Redesigning a nanobody against a corrinoid adenosyltransferase

The target is corrinoid adenosyltransferase from Bacteriovoracales, possibly a single domain of it: MAKSKVYTRSGDKGQTGLVGGSRISKGSDLIDLYGEVDELNSHLGVATTLINDKALLEDLHTIQVKLFDLGSNLACEVEKRLQFKLPQLSKQDVDWLEQKIDKLDTELEPLKYFVLPGGSQACAVLHVCRTVCRRVERKMVAHLAVEDTPESSREYINRLSDYFFVLSRYINKVEGKAEIYWVPKKD

The starting nanobody, numbered sequentially rather than by an antibody scheme: EVQLVESGGGLVQPGRSLTLSCAASGFTFSKYIMGWYRQAPGKQRELVAAIANEAALYADSVKGRFTISRDNAKNSIYLQMNSLRPEDTALYYCARARSPGDLGSFNVWGQGTQVTVSS

Folding the sequences together gives this model.
Amino acid sequence: MAKSKVYTRSGDKGQTGLVGGSRISKGSDLIDLYGEVDELNSHLGVATTLINDKALLEDLHTIQVKLFDLGSNLACEVEKRLQFKLPQLSKQDVDWLEQKIDKLDTELEPLKYFVLPGGSQACAVLHVCRTVCRRVERKMVAHLAVEDTPESSREYINRLSDYFFVLSRYINKVEGKAEIYWVPKKD
Amino acid sequence: EVQLVESGGGLVQPGRSLTLSCAASGFTFSKYIMGWYRQAPGKQRELVAAIANEAALYADSVKGRFTISRDNAKNSIYLQMNSLRPEDTALYYCARARSPGDLGSFNVWGQGTQVTVSS
Repeated sequence: MAKSKVYTRSGDKGQTGLVGGSRISKGSDLIDLYGEVDELNSHLGVATTLINDKALLEDLHTIQVKLFDLGSNLACEVEKRLQFKLPQLSKQDVDWLEQKIDKLDTELEPLKYFVLPGGSQACAVLHVCRTVCRRVERKMVAHLAVEDTPESSREYINRLSDYFFVLSRYINKVEGKAEIYWVPKKD
Repeated sequence: EVQLVESGGGLVQPGRSLTLSCAASGFTFSKYIMGWYRQAPGKQRELVAAIANEAALYADSVKGRFTISRDNAKNSIYLQMNSLRPEDTALYYCARARSPGDLGSFNVWGQGTQVTVSS
């Protein structure tokens, strides 16, 4: 009487598909980074549906274009980036973010308390953008050698996270929403 | 240039007190959350305390013993460490939050000041 082949016992001995531990692949890391930047840009797209200020929307659109440029470079082998003449980020793009941060920051009071993400819906989504942006940065640092990293891109992503934080506070202010404070419970 | 310079570390006996100081420069101090981290040999750097302008938080291991404070006029933060224990032995780092008001990440560090608690 033949035994069913619905199950096997090969896995019962704890065998795994790993070879020598974790597998690291440059191509796999680039695909993951592209996907992370695409996710960030998608969350930013949601934020733009919640913001009515035309000047801010132009700024966010500029950022979305730059994120697309970055994603295109990450999806491309380094030597082919120049062959395809892909748009490059530059120091001027980082300077632009810094100027925008500085302007927004002039409108904001120093914080008295710790802030939780929240308030307006736009503020909440911008905090999602901030945290996903920080995840992109961590993965770029962990998986890209300096020579393979698109010009100015680490600085841009780093600064972009700061921009999202400052903008989230600004959006709450202009929409008349109170910041959500974390206040340690006193016993 | 953003700089954080710690001072006040040293060798102390268990049960005694020590005050750490951190002088900051190169940024608008009052806009940033500041913090103290520590790193014992062979361990990860851990948050000890953080301070906004009117609120502070502490790691559970130091609550009731340590007090963080700030003086915006002097661009400085302090850590008063009372009832010190051998397990408080570490290199203590002053840190600034990455973004104004952002508790989630610290990215500017001083050189550290050593605190050693032993008989």

All structures and outcomes here are computed: a model's rating of the interface decides each verdict, and nothing is measured.

1. S99Y/F106S is predicted to stabilize the complex and becomes the parent for the next mutant. In the binder's CDR3, S99 hydrogen-bonds to target D162 and touches F165. Tyrosine gives up that bond but reaches target V115, H127 and R130 as well as F165, and the pose shifts. Position 106 makes no steady contact either way, so the ring's broader packing is the likelier cause.

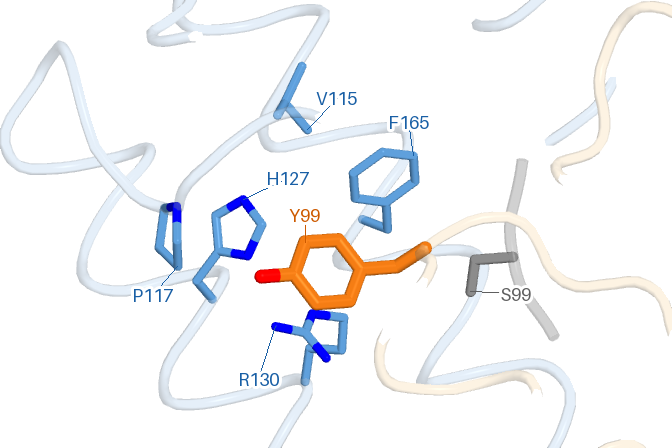
S99Y by target V115, H127, R130 and F165, with the old binder laid onto the new pose (old side chain gray, new orange, target blue). Dashes in these pictures mark polar contacts in a single prediction; the description keeps to bonds found in a majority of the models.

2. A56V/D102E is a much poorer predicted binder. The parent's D102 forms salt bridges with target R130 and R134, whereas glutamate holds only R130. Since CDR2 position 56 merely grazes the target, the longer acid may be the problem, fitting less well between the arginines.

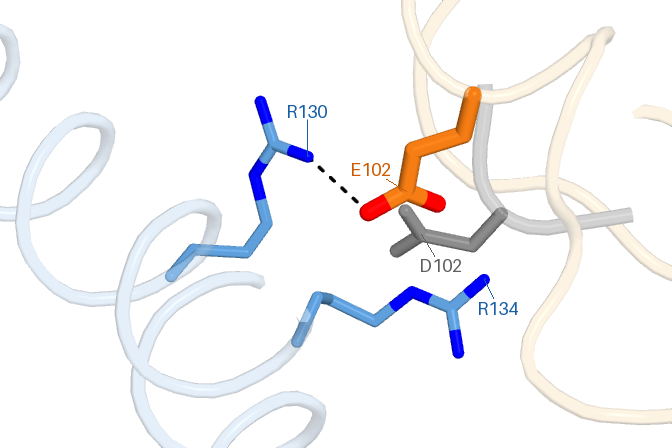
D102E with target R130 and R134.

3. Y99I/S106Y is disfavored by the calculation. Isoleucine rests against target D162 and F165 but loses the tyrosine's contacts with V115, H127 and R130. Binder Y106 gains a contact with target E137, apparently too little to compensate.

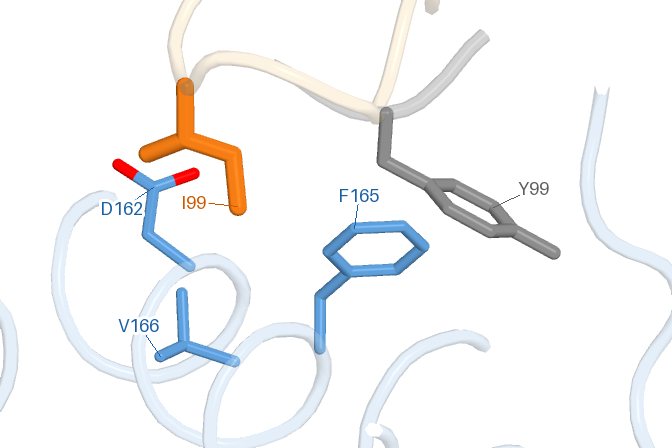
Y99I by target D162, F165 and V166, with the old binder laid onto the new pose.

4. S30D/L57K is predicted to bind better and is carried forward. CDR1 position 30 still lies against target P110, and CDR2 position 57 against target F114 and W182. Lysine's long carbon chain can stand in for leucine beside aromatic rings, but the unchanged contacts do not explain the gain.

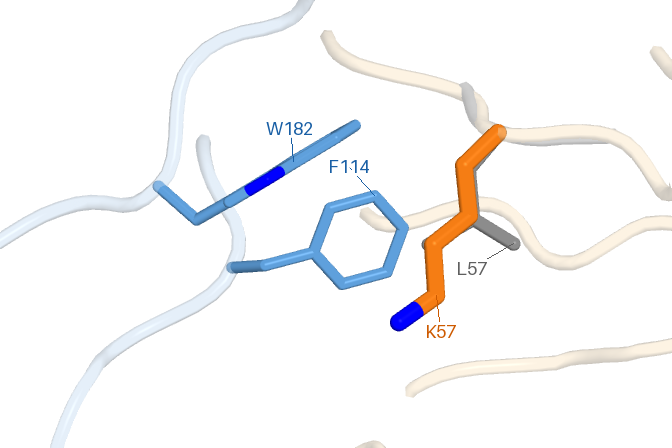
L57K with target F114 and W182.

5. I33V/P100D is predicted to destabilize the complex. Valine preserves the contact with target F114, while position 100 leaves that ring to form salt bridges with target R130 and R134. The pose shifts, and binder K31 and N53 lose hydrogen bonds to the target backbone. The new charge pairs may cost more elsewhere than they contribute.

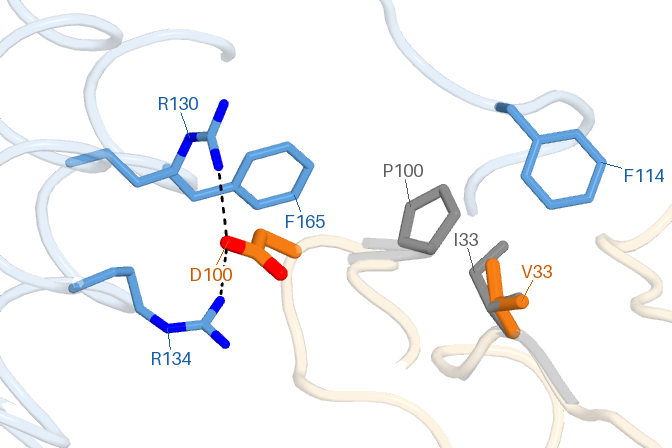
I33V/P100D by target F114, R130, R134 and F165, with the old binder laid onto the new pose.

6. D30T/A52R is strongly disfavored, and the model cannot place the mutant reliably. In the parent, the small A52 of CDR2 sits against target Y113 and F114. Arginine plausibly has no room there, although a cost from changing binder D30 cannot be excluded.

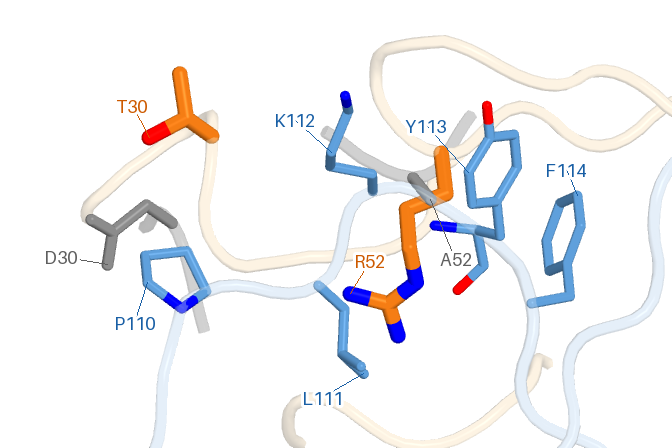
D30T/A52R with the target loop from P110 to F114.

7. E54W/S106E is predicted to bind far worse, again without a trustworthy pose. The parent's E54 lies along target K112, their backbones hydrogen-bonded, while binder S106 only brushes target R134. A bulky tryptophan might disrupt the backbone pairing, but the two substitutions cannot be separated.

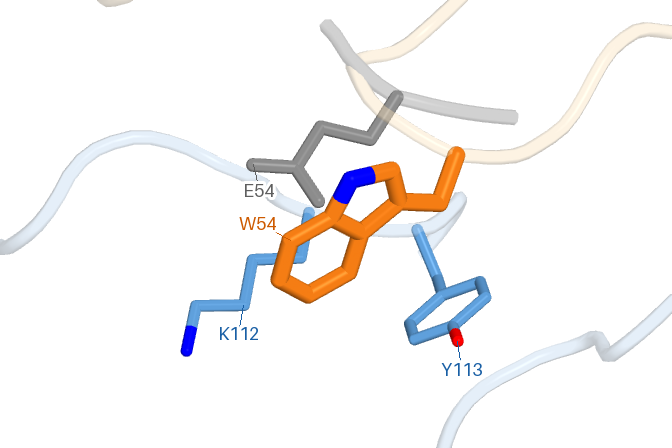
E54W with target K112 and Y113.

8. Y32N/D102G is predicted to be very harmful. Glycine removes the salt bridge to target R130 and the contact with R134, while position 32 loses only a glancing contact with target D162. New salt bridges from binder R96 and R98 to that aspartate do not rescue the mutant. Together with mutant 2, this suggests that binder D102 matters.

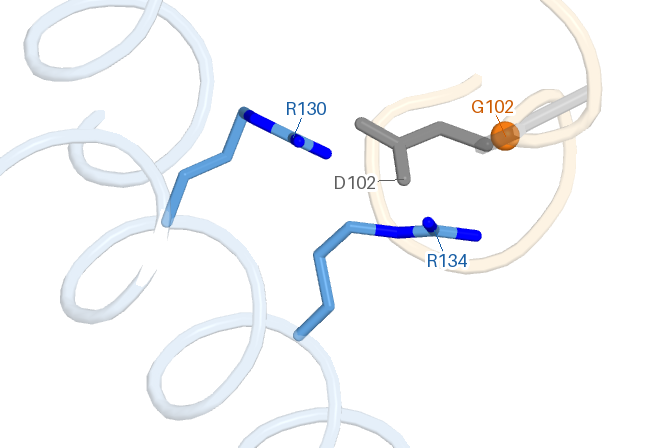
D102G with target R130 and R134.

9. E54Q/A55F is a poorer predicted binder. Glutamine keeps its backbone bond to target K112, but position 55 loses its own as phenylalanine reaches out to target W182 and P184. Binder K57 also loses W182, and binder A50 loses target F114, so the added ring seems to displace existing contacts.

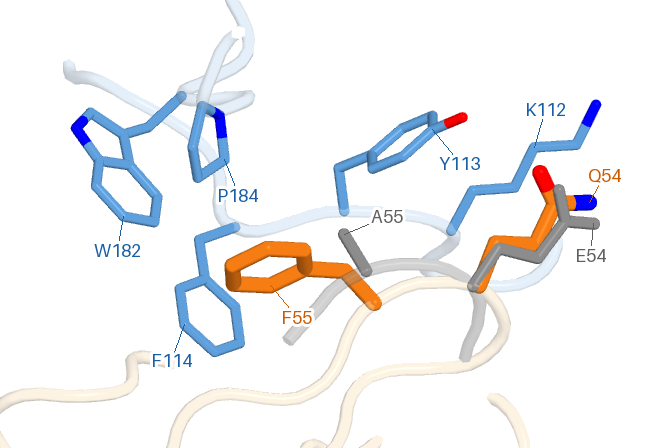
E54Q/A55F with target K112, Y113, F114, W182 and P184.

10. A52D/K57V is predicted to destabilize the complex severely, leaving no dependable pose. Aspartate would put a charge where alanine meets target Y113 and F114, and valine would shorten the side chain that reaches target W182. Both mutants that replace A52 fare badly, hinting at a snug, nonpolar site, though each carries a second substitution.

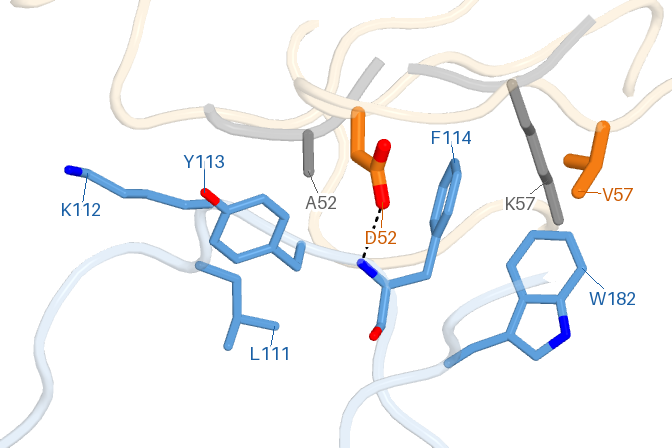
A52D/K57V with target Y113, F114 and W182.

11. D30V/R98V is heavily disfavored by the calculation. V30 keeps the contact with target P110 and adds a backbone bond to L111. In CDR3, V98 touches target R130 and F165 but lacks the arginine's salt bridge to D105 and contact with D162. Those losses seem the likelier cause, along with a lost backbone bond between binder A55 and target K112.

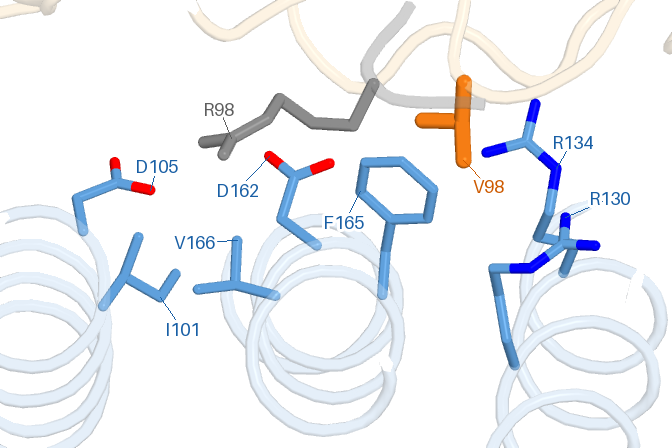
R98V with target D105, R130, D162 and F165.

12. R98Y/Y99D is predicted to bind worse. Y98 covers target D162, F165 and V166 but cannot form the salt bridge to D105. D99 pairs with target R130 while giving up H127 and F165. The new charge pair apparently fails to replace what the parent's arginine and tyrosine provide.

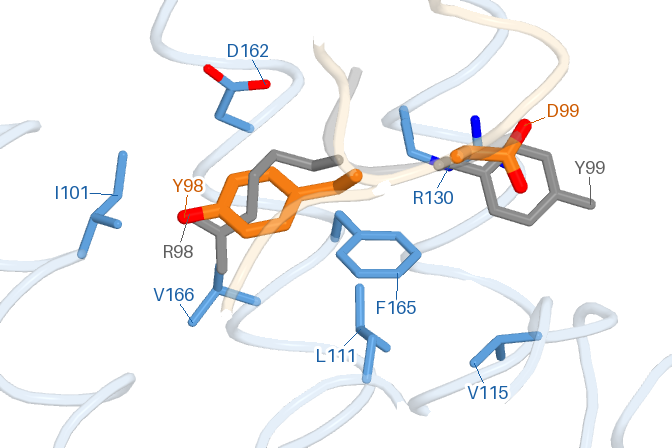
R98Y/Y99D with target R130, D162, F165 and V166.

13. Y99D/P100M is predicted to be harmful. Aspartate forms salt bridges with target R130 and R134, and methionine spreads over target L111, F114, V115 and F165. However, the contact with target H127 goes, as do hydrogen bonds from binder K31 and A55 to the target backbone. Every mutant that removes Y99 falls behind, which suggests that its ring is hard to replace.

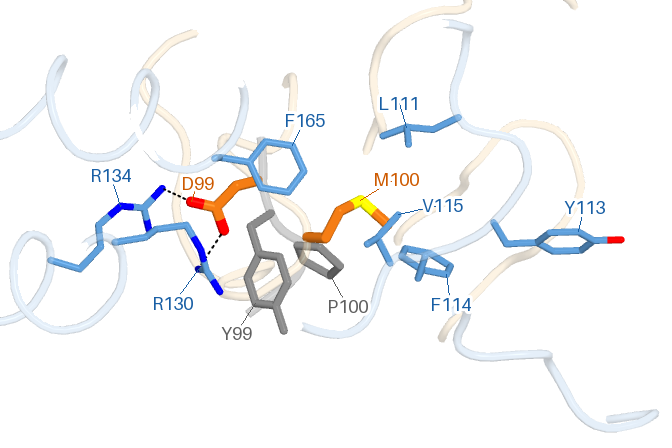
Y99D/P100M with target L111, F114, V115, R130, R134 and F165.

14. K31W/A56T is favored by the calculation and replaces mutant 4 as the parent. Binder K31 hydrogen-bonds to the backbone of target D105 and L108; tryptophan instead lies across D105, L108, E109 and P110. Position 56 stays at the fringe, so the broad ring probably supplies the gain, though binder D102 and N107 also add contacts with target R130 and N158, respectively.

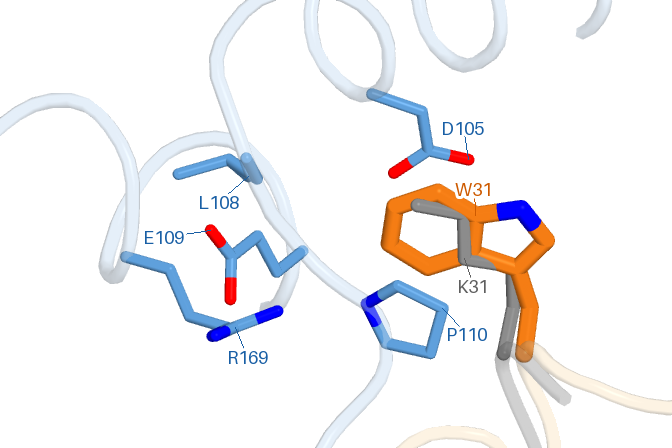
K31W with target D105, L108, E109 and P110.

15. T56I/R98G is a far poorer predicted binder, and its placement is uncertain. The parent's T56 hardly reaches the target, whereas its R98 pairs with target D105 and leans on D162 and F165. Glycine removes that side chain and may loosen CDR3, consistent with the other setbacks on replacing R98.

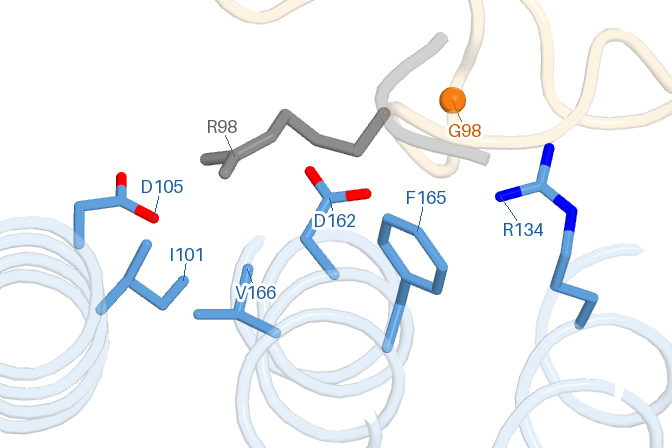
R98G by target D105, D162 and F165, with the mutant laid onto the parent's pose.

16. W31K/K57L, which restores two starting residues, is predicted to bind much worse. Lysine regains a hydrogen bond to the backbone of target D105 but lacks the tryptophan's contacts with L108 and E109. Leucine meets target F114 and W182 just as K57 does. The contacts point toward position 31, although mutant 4 leaves open a role for 57.

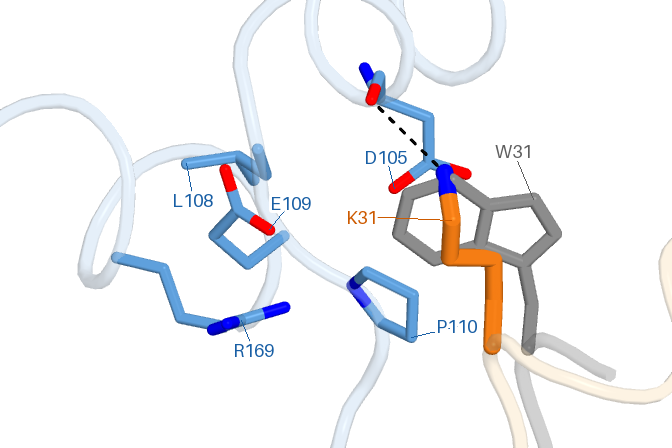
W31K with target D105, L108, E109 and P110.

17. P100L/N107A is predicted to be helpful, and both substitutions are kept. Leucine touches target F114 as proline does, while alanine loses a hydrogen bond to target N158. Elsewhere, binder D30 regains target P110, but binder I33 and Y99 shed some packing. These contacts offer no clear explanation for the gain.

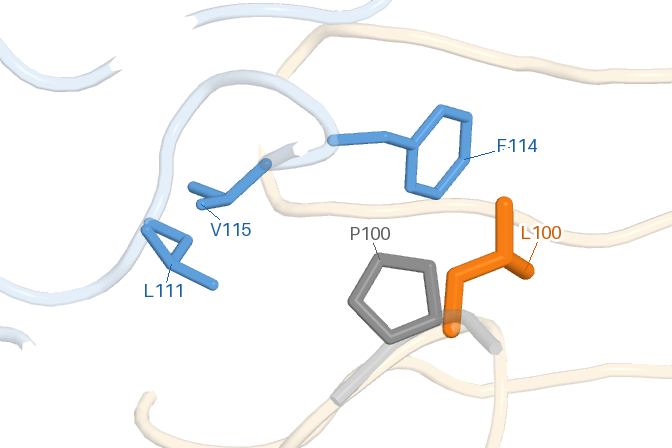
P100L with target L111, F114 and V115.

Mutant 17 is the best design overall, with a confidently modelled interface, and is a far better predicted binder than the starting nanobody. It carries S30D/K31W/A56T/L57K/S99Y/P100L/F106S/N107A: EVQLVESGGGLVQPGRSLTLSCAASGFTFDWYIMGWYRQAPGKQRELVAAIANEATKYADSVKGRFTISRDNAKNSIYLQMNSLRPEDTALYYCARARYLGDLGSSAVWGQGTQVTVSS

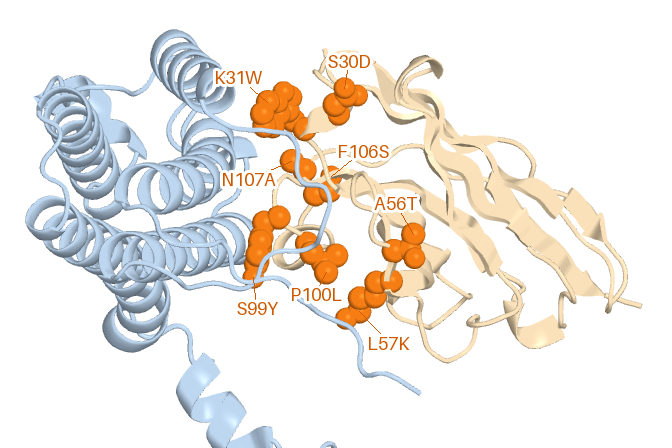
The final complex, with the target pale blue, the binder pale orange and side chains that differ from the start as orange spheres.

The predictions favor a binder that holds both the target's L108–F114 loop stretch and the neighboring helices, though paired substitutions make each position's preference an inference. Along the loop, they favor a broad aromatic at binder position 31, small residues at 52 and 55 against target Y113 and F114, and a CDR2 backbone free to pair with target L111 and K112. Binder I33, K57 and L100 add nonpolar contact around target F114.

On the helices, the predictions favor three CDR3 side chains: arginine at 98 for target D105, tyrosine at 99 for target H127, R130 and F165, and aspartate at 102 for target R130 and R134. They disfavor bulk or charge at binder position 52, large rings at 54 or 55, lengthening or removing the acid at 102, and trading the packing at 99 or 100 for extra salt bridges.